# Stepwise changes to a minibinder against a Salmonella DUF1090 protein

The target was the DUF1090 domain-containing protein from Salmonella enterica.

Target sequence: MKPQYLSFTILTILLYIFTSPGAMADYEGCEYKRQQLEHQLEYALAYNNAHRVAGLQNALRRINEYCTDKRLLARKETKVTEKQRKVTKYQRELEQARASGKRKQITNKQAKLDEAREELVKARSELPNVQ

Starting binder sequence: MLSREEKERLVERFLSILERLGEIGDDEDEIRDFVEEVEDMAEVFEGKPLSDDAVYFIEFDMEAVDGSPRGKLEFLKRNADRIREILRKALNE

Structure prediction before any mutation:
């Protein structure tokens, strides 16, 4: 998915699928989340699980009152920005560790940077134009 | 489909993150990192038959308050007991 030629091809395919009403646009959008909660609520009602029913009703109320696909996209974009900030932070800390010459510090900061890069890749892959 | 043991492990991991609320001071990077850790943990719960109430409380109510890392930290501090109680009750669902 991340090699540029693979990303270009997959992006083209997703754009065609994305133009279908209710298909890829709603896969992880508000309607998808609502449907998943409604299915879980049906189960909880069928088994008389009162605590689960109350929790699911609260979650559905939040989806119905607050969720928009625009807000979900904005949240995903903010997540990418925050993961990029973390990568930049650990890049600076690694450079400081390298300047100090302390091998344990270099190894520790390299590991944190690698983890932050993985998180950034994952966050970018969750954007609608996968990327 | 989560086993009882997987539910317990996830809930205990979330609770252990929330225990660190009292350790977060005024360093802006520390605040951002902690809030991000809580949001990432809530996202792990999303779509699982586990604490839906807590997940969407964090995803929507916390974001609506003010959106800044410091505002989110204050939200978590004000609501920590409620979130912990919801998470502990999820083990009995």
């Amino acid at each position: 998915m991340k090699p540029q030629y693979l990303s270009f091809t997959i992006l083209t395919i997703l754009l065609y699928i994305f133009t279908s009403p209710g298909a890829m646009a709603d896969y992880e959008g508000c309607e998808y989340k609502r449907q998943q909660l409604e299915h879980q609520l049906e189960y909880a009602l069928a088994y008389n699980n009162a605590h689960r029913v109350a929790g699911l009703q609260n979650a559905l109320r939040r989806i119905n009152e607050y969720c928009t696909d625009k807000r979900l996209l904005a949240r995903k974009e903010t997540k990418v920005t925050e993961k990029q900030r973390k990568v930049t932070k650990y890049q600076r800390e690694l450079e400081q560790a390298r300047a100090s010459g302390k091998r344990k510090q270099i190894t520790n900061k390299q590991a944190k940077l690698d983890e932050a890069r993985e998180e950034l890749v994952k966050a970018r892959s969750e954007l609608p134009n996968v990327q | 489909m989560l086993s009882r043991e997987e539910k317990e492990r996830l809930v205990e991991r979330f609770l252990s993150i929330l225990e660190r609320l009292g350790e977060i001071g005024d360093d802006e990077d520390e605040i951002r990192d902690f809030v991000e850790e809580v949001e990432d943990m809530a996202e792990v719960f999303e779509g699982k038959p586990l604490s839906d109430d807590a997940v969407y409380f964090i995803e929507f109510d916390m974001e609506a308050v003010d959106g800044s890392p410091r505002g989110k930290l204050e939200f978590l501090k004000r609501n920590a007991d409620r979130i912990r109680e919801i998470l502990r009750k999820a083990l009995n669902e």

All structures and outcomes described here were computed, and none was measured in an experiment.

## Round 1: phenylalanine 57 to histidine

With histidine at position 57, in its third helix, the binder ranked far worse than the starting design, which remained the reference. Phe57 had rested against the target's Arg62. The variant could not be placed on the target with confidence, so its contacts could not explain the result, though a smaller, more polar ring may suit an arginine partner less well.

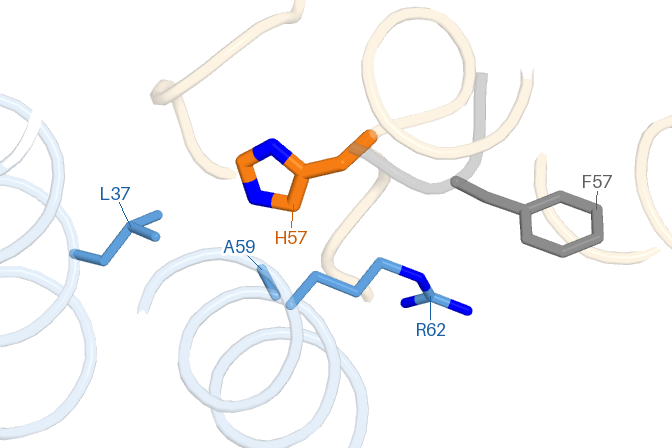
Phenylalanine 57 to histidine, overlaid on the earlier pose near target Leu37, Ala59 and Arg62, with the old side chain gray, the new one orange and target residues blue. Dashes in these pictures mark polar contacts in a single prediction; the text counts only contacts that most of the models share.

## Round 2: phenylalanine 60 to tryptophan

Tryptophan at position 60, in the same helix, was predicted to be harmless but no better, and was not kept. Phe60 had lain on a largely nonpolar patch of target Ile63, Tyr66, Cys67 and Leu72. The larger ring covered these and also reached Arg62 and Arg75. However, binder Tyr56 lost its packing on Arg62 and binder Glu59 its packing on Arg75, so gains and losses may have cancelled.

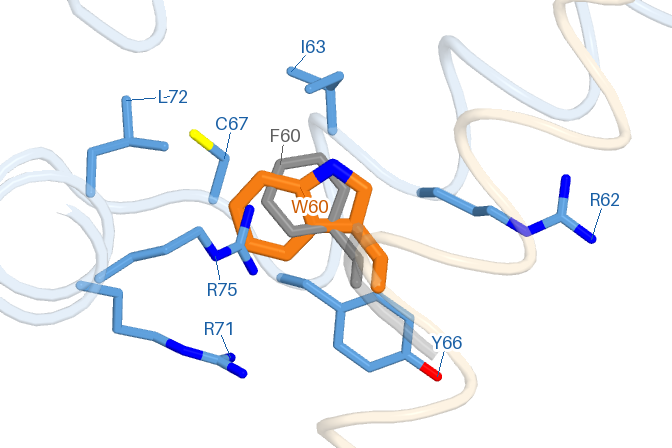
Phenylalanine 60 to tryptophan, among target Arg62, Ile63, Tyr66, Cys67, Leu72 and Arg75.

## Round 3: glutamate 59 to asparagine

The modelled interaction got weaker with asparagine at position 59 of the third helix. Glu59 had both leaned on the target's Arg75 and formed a salt bridge with it. Asparagine, shorter and uncharged, only grazed that arginine, apparently offering nothing in return for either contact.

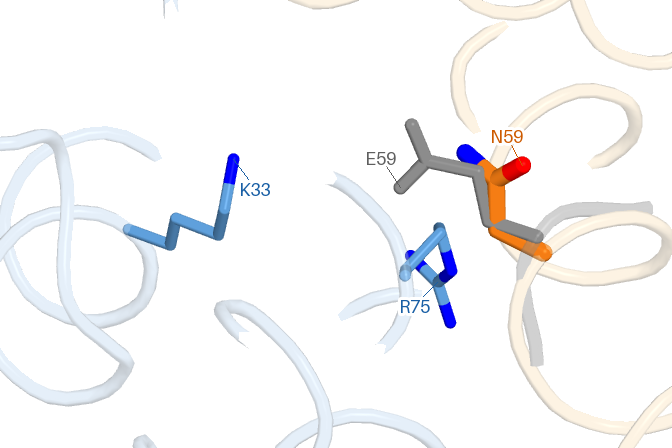
Glutamate 59 to asparagine, beside target Lys33 and Arg75.

## Round 4: glutamate 59 to leucine

Leucine at the same position was predicted to be helpful, and this design became the reference. Leu59 gave up the salt bridge but still packed against target Arg75, and added a backbone hydrogen bond with it. Elsewhere, binder Arg32 paired with target Glu82, and binder Asp61 settled against target Arg62. Taken with the asparagine result, this suggested that close packing on Arg75, whose side chain has a nonpolar stem, mattered more than matching its charge.

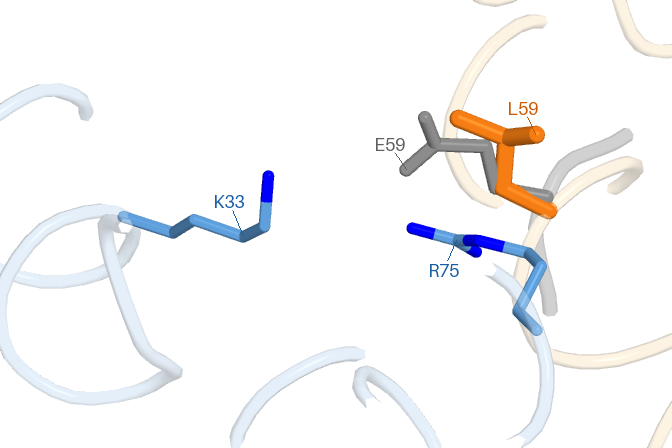
Glutamate 59 to leucine, beside target Lys33 and Arg75.

## Round 5: valine 65 to alanine, isoleucine 86 to leucine and asparagine 92 to glutamate

Combining Ala65 in the third helix with Leu86 and Glu92 in the fourth gave a design that ranked better, and all three were carried forward. The contacts did not explain why. Asn92 had only brushed target Asn49 and His51, the other old residues had no lasting contact, and neither did any replacement in this model. No single change could be credited.

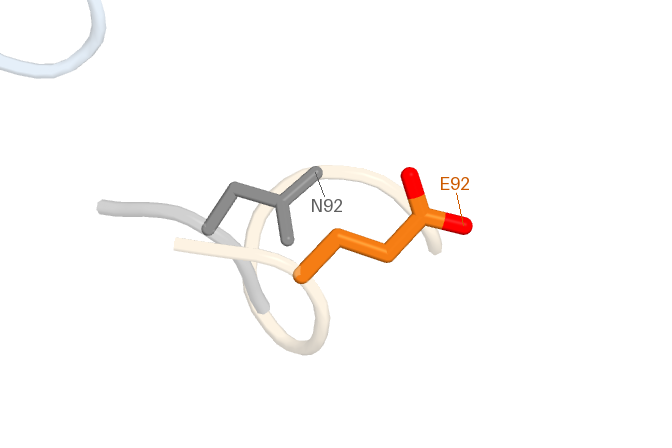
Asparagine 92 to glutamate, with no target residue near enough to be drawn.

## Round 6: valine 11 to isoleucine, arginine 32 to glutamate and aspartate 52 to histidine

The modelled interface deteriorated sharply with Ile11, Glu32 and His52 together. Position 11, in the first helix, stayed clear of the target. In the second helix, Glu32 paired with target Arg85, replacing Arg32's salt bridge to Glu82. In the third, His52 lay against target Leu37, whereas Asp52 had paired with target Arg52 and packed on Leu56. Either lost charge pair might have contributed, but their effects could not be separated.

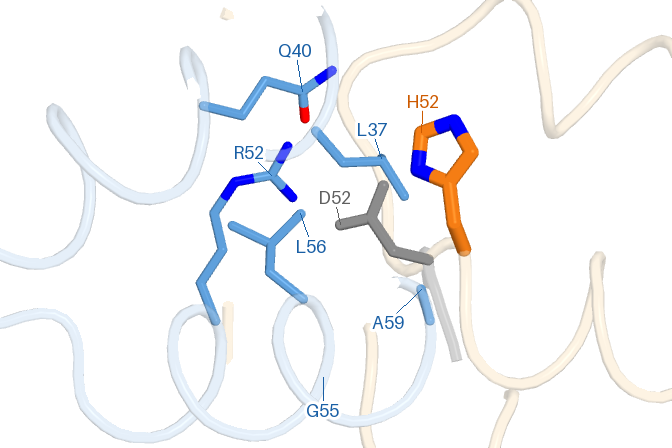
Aspartate 52 to histidine, near target Leu37, Gln40, Arg52 and Leu56.

## Round 7: aspartate 53 to serine

The design with serine at position 53, in the third helix, was expected to be a weaker binder. Asp53 had packed on and hydrogen-bonded to target Asn58 while forming a salt bridge with Arg62. Serine, short and neutral, made only glancing contact with target Gly55 and Asn58. Binder Phe57 also slipped off Arg62, hinting that the aspartate helped organize this area.

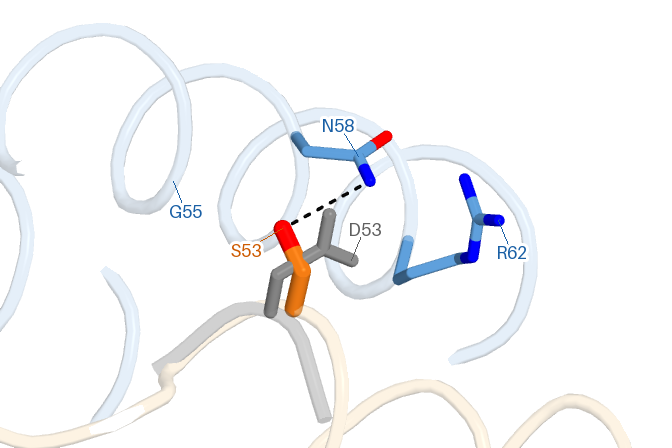
Aspartate 53 to serine, near target Gly55, Asn58 and Arg62.

## Round 8: aspartate 40 to tyrosine

Tyrosine at position 40, in the second helix, was predicted to be very harmful. Asp40 had formed a salt bridge with target Lys83, despite sitting near the like-charged Glu119. The ring found no stable partner, and binder Glu36 stopped packing on Lys83. Losing the attraction to the lysine apparently outweighed any relief from repulsion.

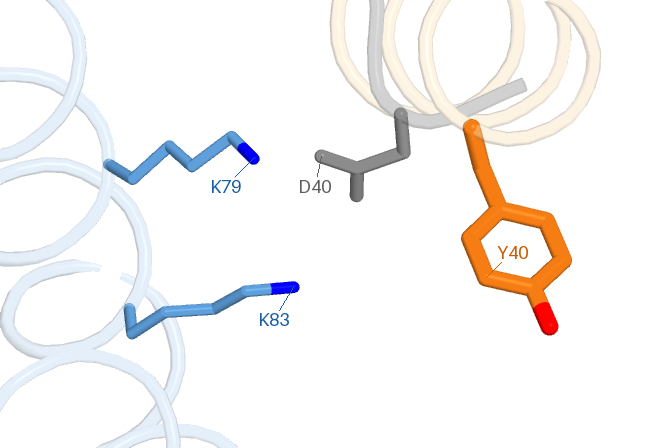
Aspartate 40 to tyrosine, facing target Lys79 and Lys83.

## Round 9: glutamate 46 to aspartate, lysine 48 to glycine and proline 49 to lysine

Introducing Asp46, Gly48 and Lys49, where the second helix runs into a loop, made the modelled interaction weaker. Asp46 preserved the salt bridge to target Lys33. Lys48 and Pro49 had both skimmed target Arg52; Gly48 now made a backbone hydrogen bond to it, while Lys49 made no lasting contact. Binder Asp52 lost its hold on target Arg52 and Leu56. Adding glycine and removing proline may have loosened the turn, though no change was tested alone.

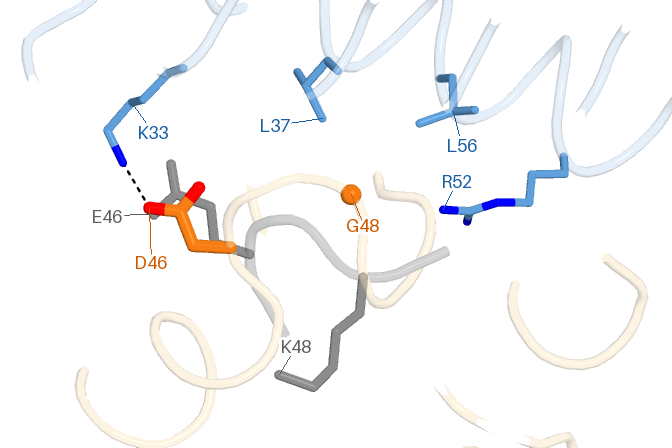
Lysine 48 to glycine and glutamate 46 to aspartate, with the old binder overlaid on the new pose near target Lys33, Leu37, Arg52 and Leu56.

## Round 10: glycine 47 to glutamate

With glutamate at position 47, late in the second helix, the modelled interface improved, and the variant became the reference. The contacts offered no explanation: Gly47 had scarcely met target Gln40, and Glu47 merely came near the like-charged target Glu126. Glutamate favors helices more than glycine does, so it may have steadied the binder itself.

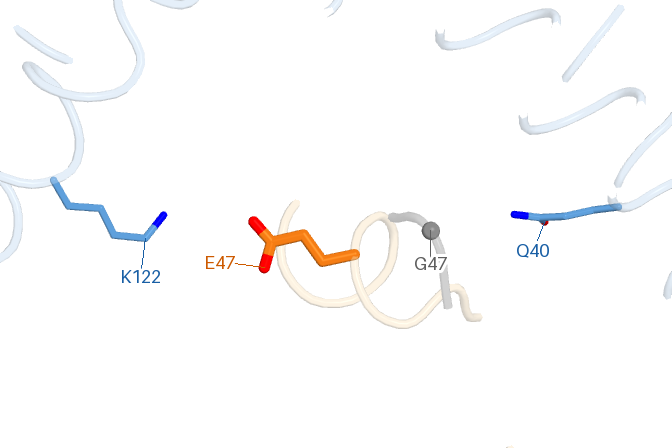
Glycine 47 to glutamate, near target Gln40 and Lys122.

## Round 11: arginine 32 to tyrosine, glutamate 46 to tryptophan and lysine 72 to arginine

The variant carrying Tyr32, Trp46 and Arg72 was expected to be a much weaker binder. Tyr32 lost the salt bridge to target Glu82 and only grazed Arg85. Trp46 traded its salt bridge with target Lys33 for a backbone hydrogen bond and packing on Lys33 and Leu72. Binder Arg72, in the fourth helix, brushed target Glu82, where lysine had made no lasting contact. The whole binder shifted, suggesting that the rings did not replace the charge pairs, though the cause could not be assigned to one change.

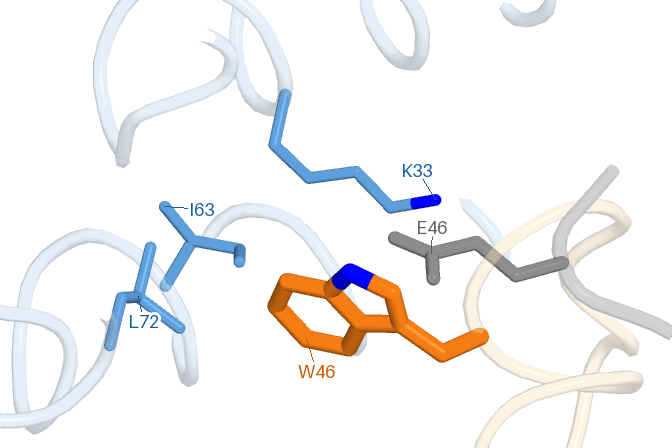
Glutamate 46 to tryptophan, near target Lys33, Ile63 and Leu72.

## Round 12: aspartate 29 to glutamate

The design ranked about the same with glutamate at position 29, in the second helix, and the reference kept its aspartate. The longer acid retained the salt bridge to target Arg85, added one to Arg92 and leaned on Lys89. Such links between flexible, probably exposed side chains may be worth little.

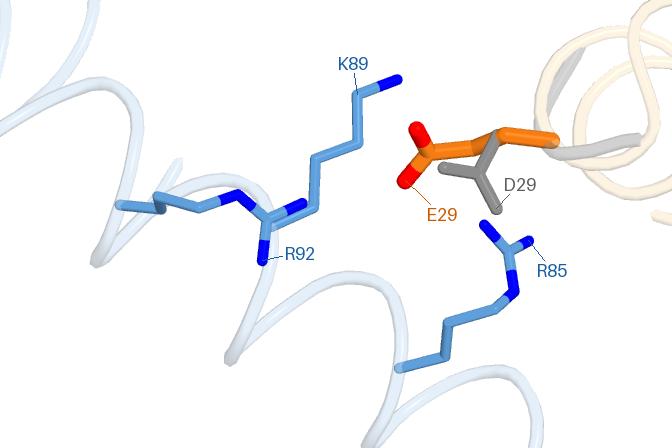
Aspartate 29 to glutamate, facing target Arg85, Lys89 and Arg92.

## Round 13: phenylalanine 57 to glutamate

Glutamate at position 57 made the modelled interaction much weaker. Although an acid might seem a natural partner for target Arg62, Glu57 made only faint contact with it and Asn58, where the phenyl ring had packed on the arginine. The binder moved, and its Tyr56 and Asp61 also stopped packing on Arg62. This site seemed to need a broad nonpolar face more than an opposite charge.

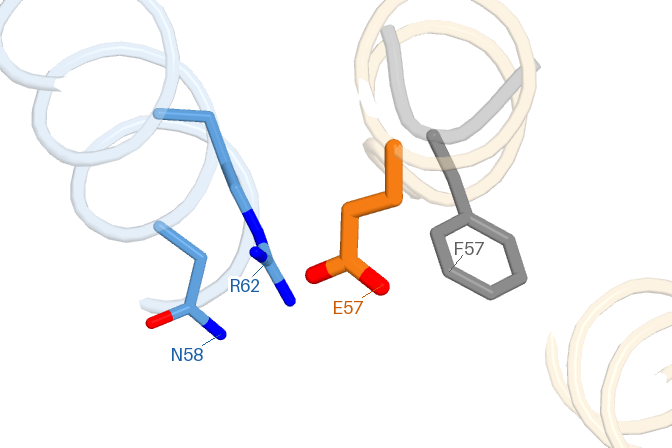
Phenylalanine 57 to glutamate, beside target Asn58 and Arg62.

## Round 14: phenylalanine 60 to histidine

Histidine at position 60 ranked far worse. It held on to target Tyr66 but lost phenylalanine's contacts with Ile63, Cys67 and Leu72. Since tryptophan had been tolerated, the patch probably required a large hydrophobic side chain, and histidine's small polar ring fell short.

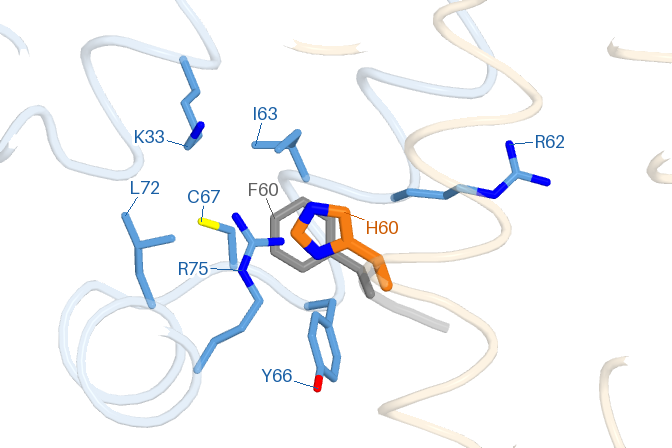
Phenylalanine 60 to histidine, near target Ile63, Tyr66, Cys67 and Leu72.

## Round 15: phenylalanine 57 to alanine

Trimming position 57 to alanine was predicted to be highly harmful. The methyl group did not reach target Arg62, and binder Asp52, Asp53 and Phe60 each lost some packing. Alanine adds neither charge nor polarity, so the missing ring was the likeliest cause, in line with the histidine and glutamate results.

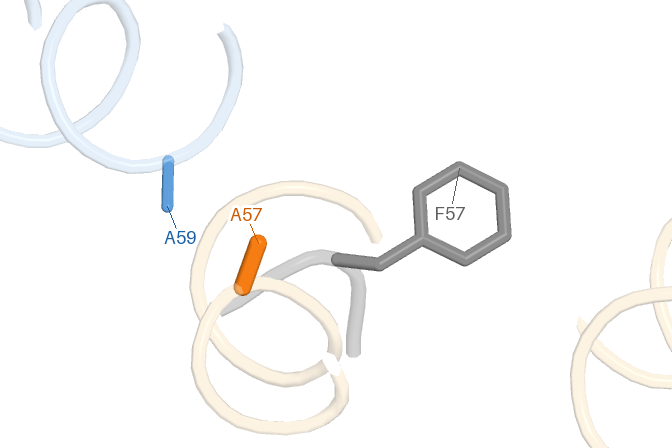
Phenylalanine 57 to alanine, with the old binder overlaid on the new pose near target Ala59.

## Round 16: glutamate 36 to arginine, glutamate 39 to aspartate and lysine 72 to leucine

With Arg36, Asp39 and Leu72, the design ranked far worse, and no reliable placement on the target emerged. In the reference, binder Glu39 and Lys72 had no lasting target contacts, whereas Glu36, in the second helix, formed salt bridges with target Lys83, Arg85 and Lys86. Putting a positive charge into that basic cluster was a plausible cause, but it was not tested alone.

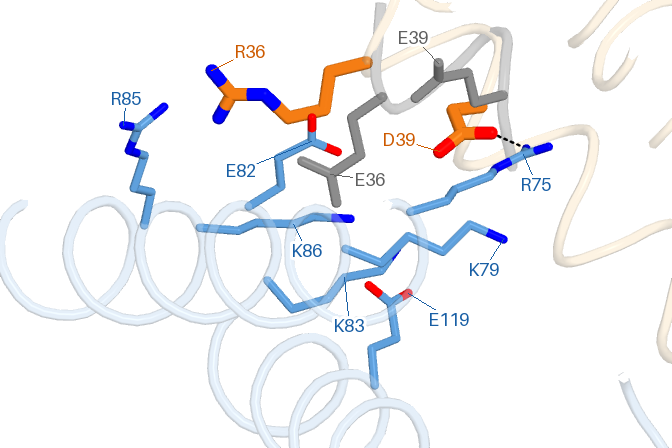
Glutamate 36 to arginine and glutamate 39 to aspartate, near target Lys79, Glu82, Lys83, Arg85 and Lys86.

## Round 17: arginine 32 to glutamate

The modelled interface deteriorated greatly with glutamate at position 32 as the only change. Arg32 had paired with target Glu82 and packed on Arg85 despite their shared charge. Glu32 held neither, and binder Asp29, Asp33 and Glu36 all lost their salt bridges to Arg85. The arginine may have balanced this acidic stretch, and its loss could also have contributed in rounds 6 and 11.

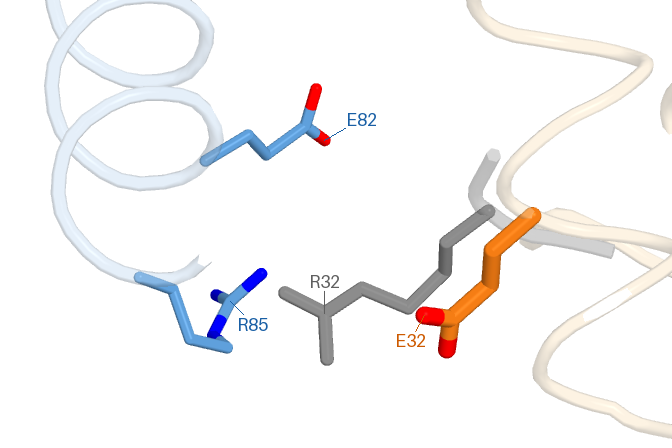
Arginine 32 to glutamate, facing target Glu82 and Arg85.

## Round 18: aspartate 40 to tryptophan

Tryptophan at position 40 was expected to give a far weaker binder. Like tyrosine, it gave up the salt bridge to target Lys83 without gaining a lasting contact, and binder Glu36 lost its pairing with target Arg85. This charged surface apparently offered an aromatic ring nowhere to settle.

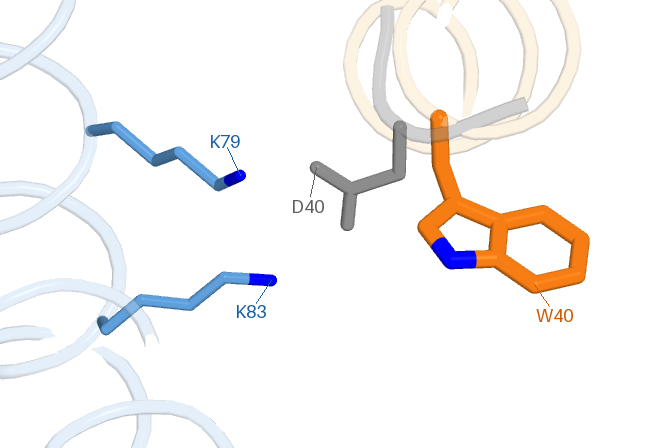
Aspartate 40 to tryptophan, facing target Lys79 and Lys83.

## Round 19: aspartate 33 to glutamate

Lengthening the acid at position 33, in the second helix, was predicted to be harmful. Glu33 kept the aspartate's salt bridges to target Arg85 and Lys89, but binder Asp29 lost its bridge to Arg85 and binder Glu36 its bridge to Lys86. The extra length may have disturbed the neighboring pairs.

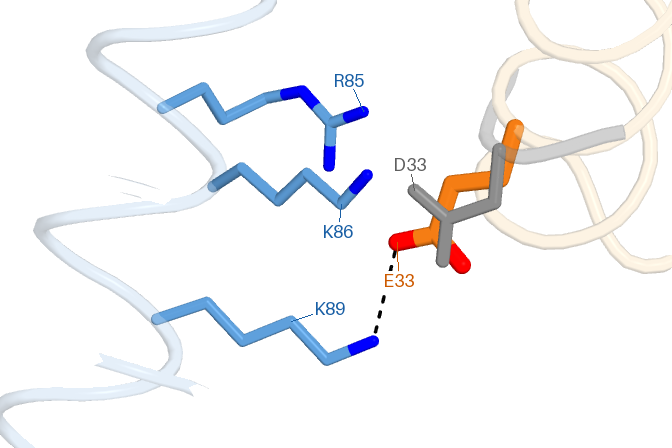
Aspartate 33 to glutamate, facing target Arg85, Lys86 and Lys89.

## The final design and what the target favored

The best design was the reference from round 10, which ranked far better than the start and had a confidently predicted interface. It carried glycine 47 to glutamate, glutamate 59 to leucine, valine 65 to alanine, isoleucine 86 to leucine and asparagine 92 to glutamate. In this model, Glu92 hydrogen-bonded to target His51, a contact absent when it was introduced.

Final binder sequence: MLSREEKERLVERFLSILERLGEIGDDEDEIRDFVEEVEDMAEVFEEKPLSDDAVYFILFDMEAADGSPRGKLEFLKRNADRIRELLRKALEE

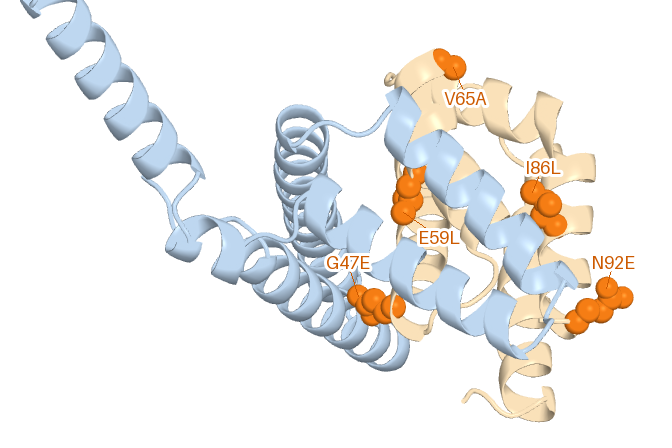
The final complex, with the target pale blue, the binder pale orange and side chains that differ from the start as orange spheres.

On the binder's third helix, the predictions favored close packing: phenylalanine at 57 against target Arg62, a large hydrophobic ring at 60 over target Ile63, Tyr66, Cys67 and Leu72, and leucine at 59 against target Arg75. Binder Asp53 added polar links to target Asn58 and Arg62. Binder Tyr56, never varied, lay on target Leu37, Ala59, Arg62 and Ile63.

On the second helix, they favored matched charges: aspartate at 33 for target Arg85 and Lys89, aspartate at 40 for Lys83, either acid at 29, and probably glutamate at 36 for the same basic cluster. Among these acids, they favored arginine at 32, opposite target Glu82. Glutamate was preferred to glycine at binder position 47, possibly for helix stability.

The predictions argued against small or polar replacements for Phe57 and Phe60, short neutral residues at 53 and 59, aromatic rings at 40, charge reversal at 32 and a longer acid at 33. They favored keeping this network intact over simply adding contacts to it.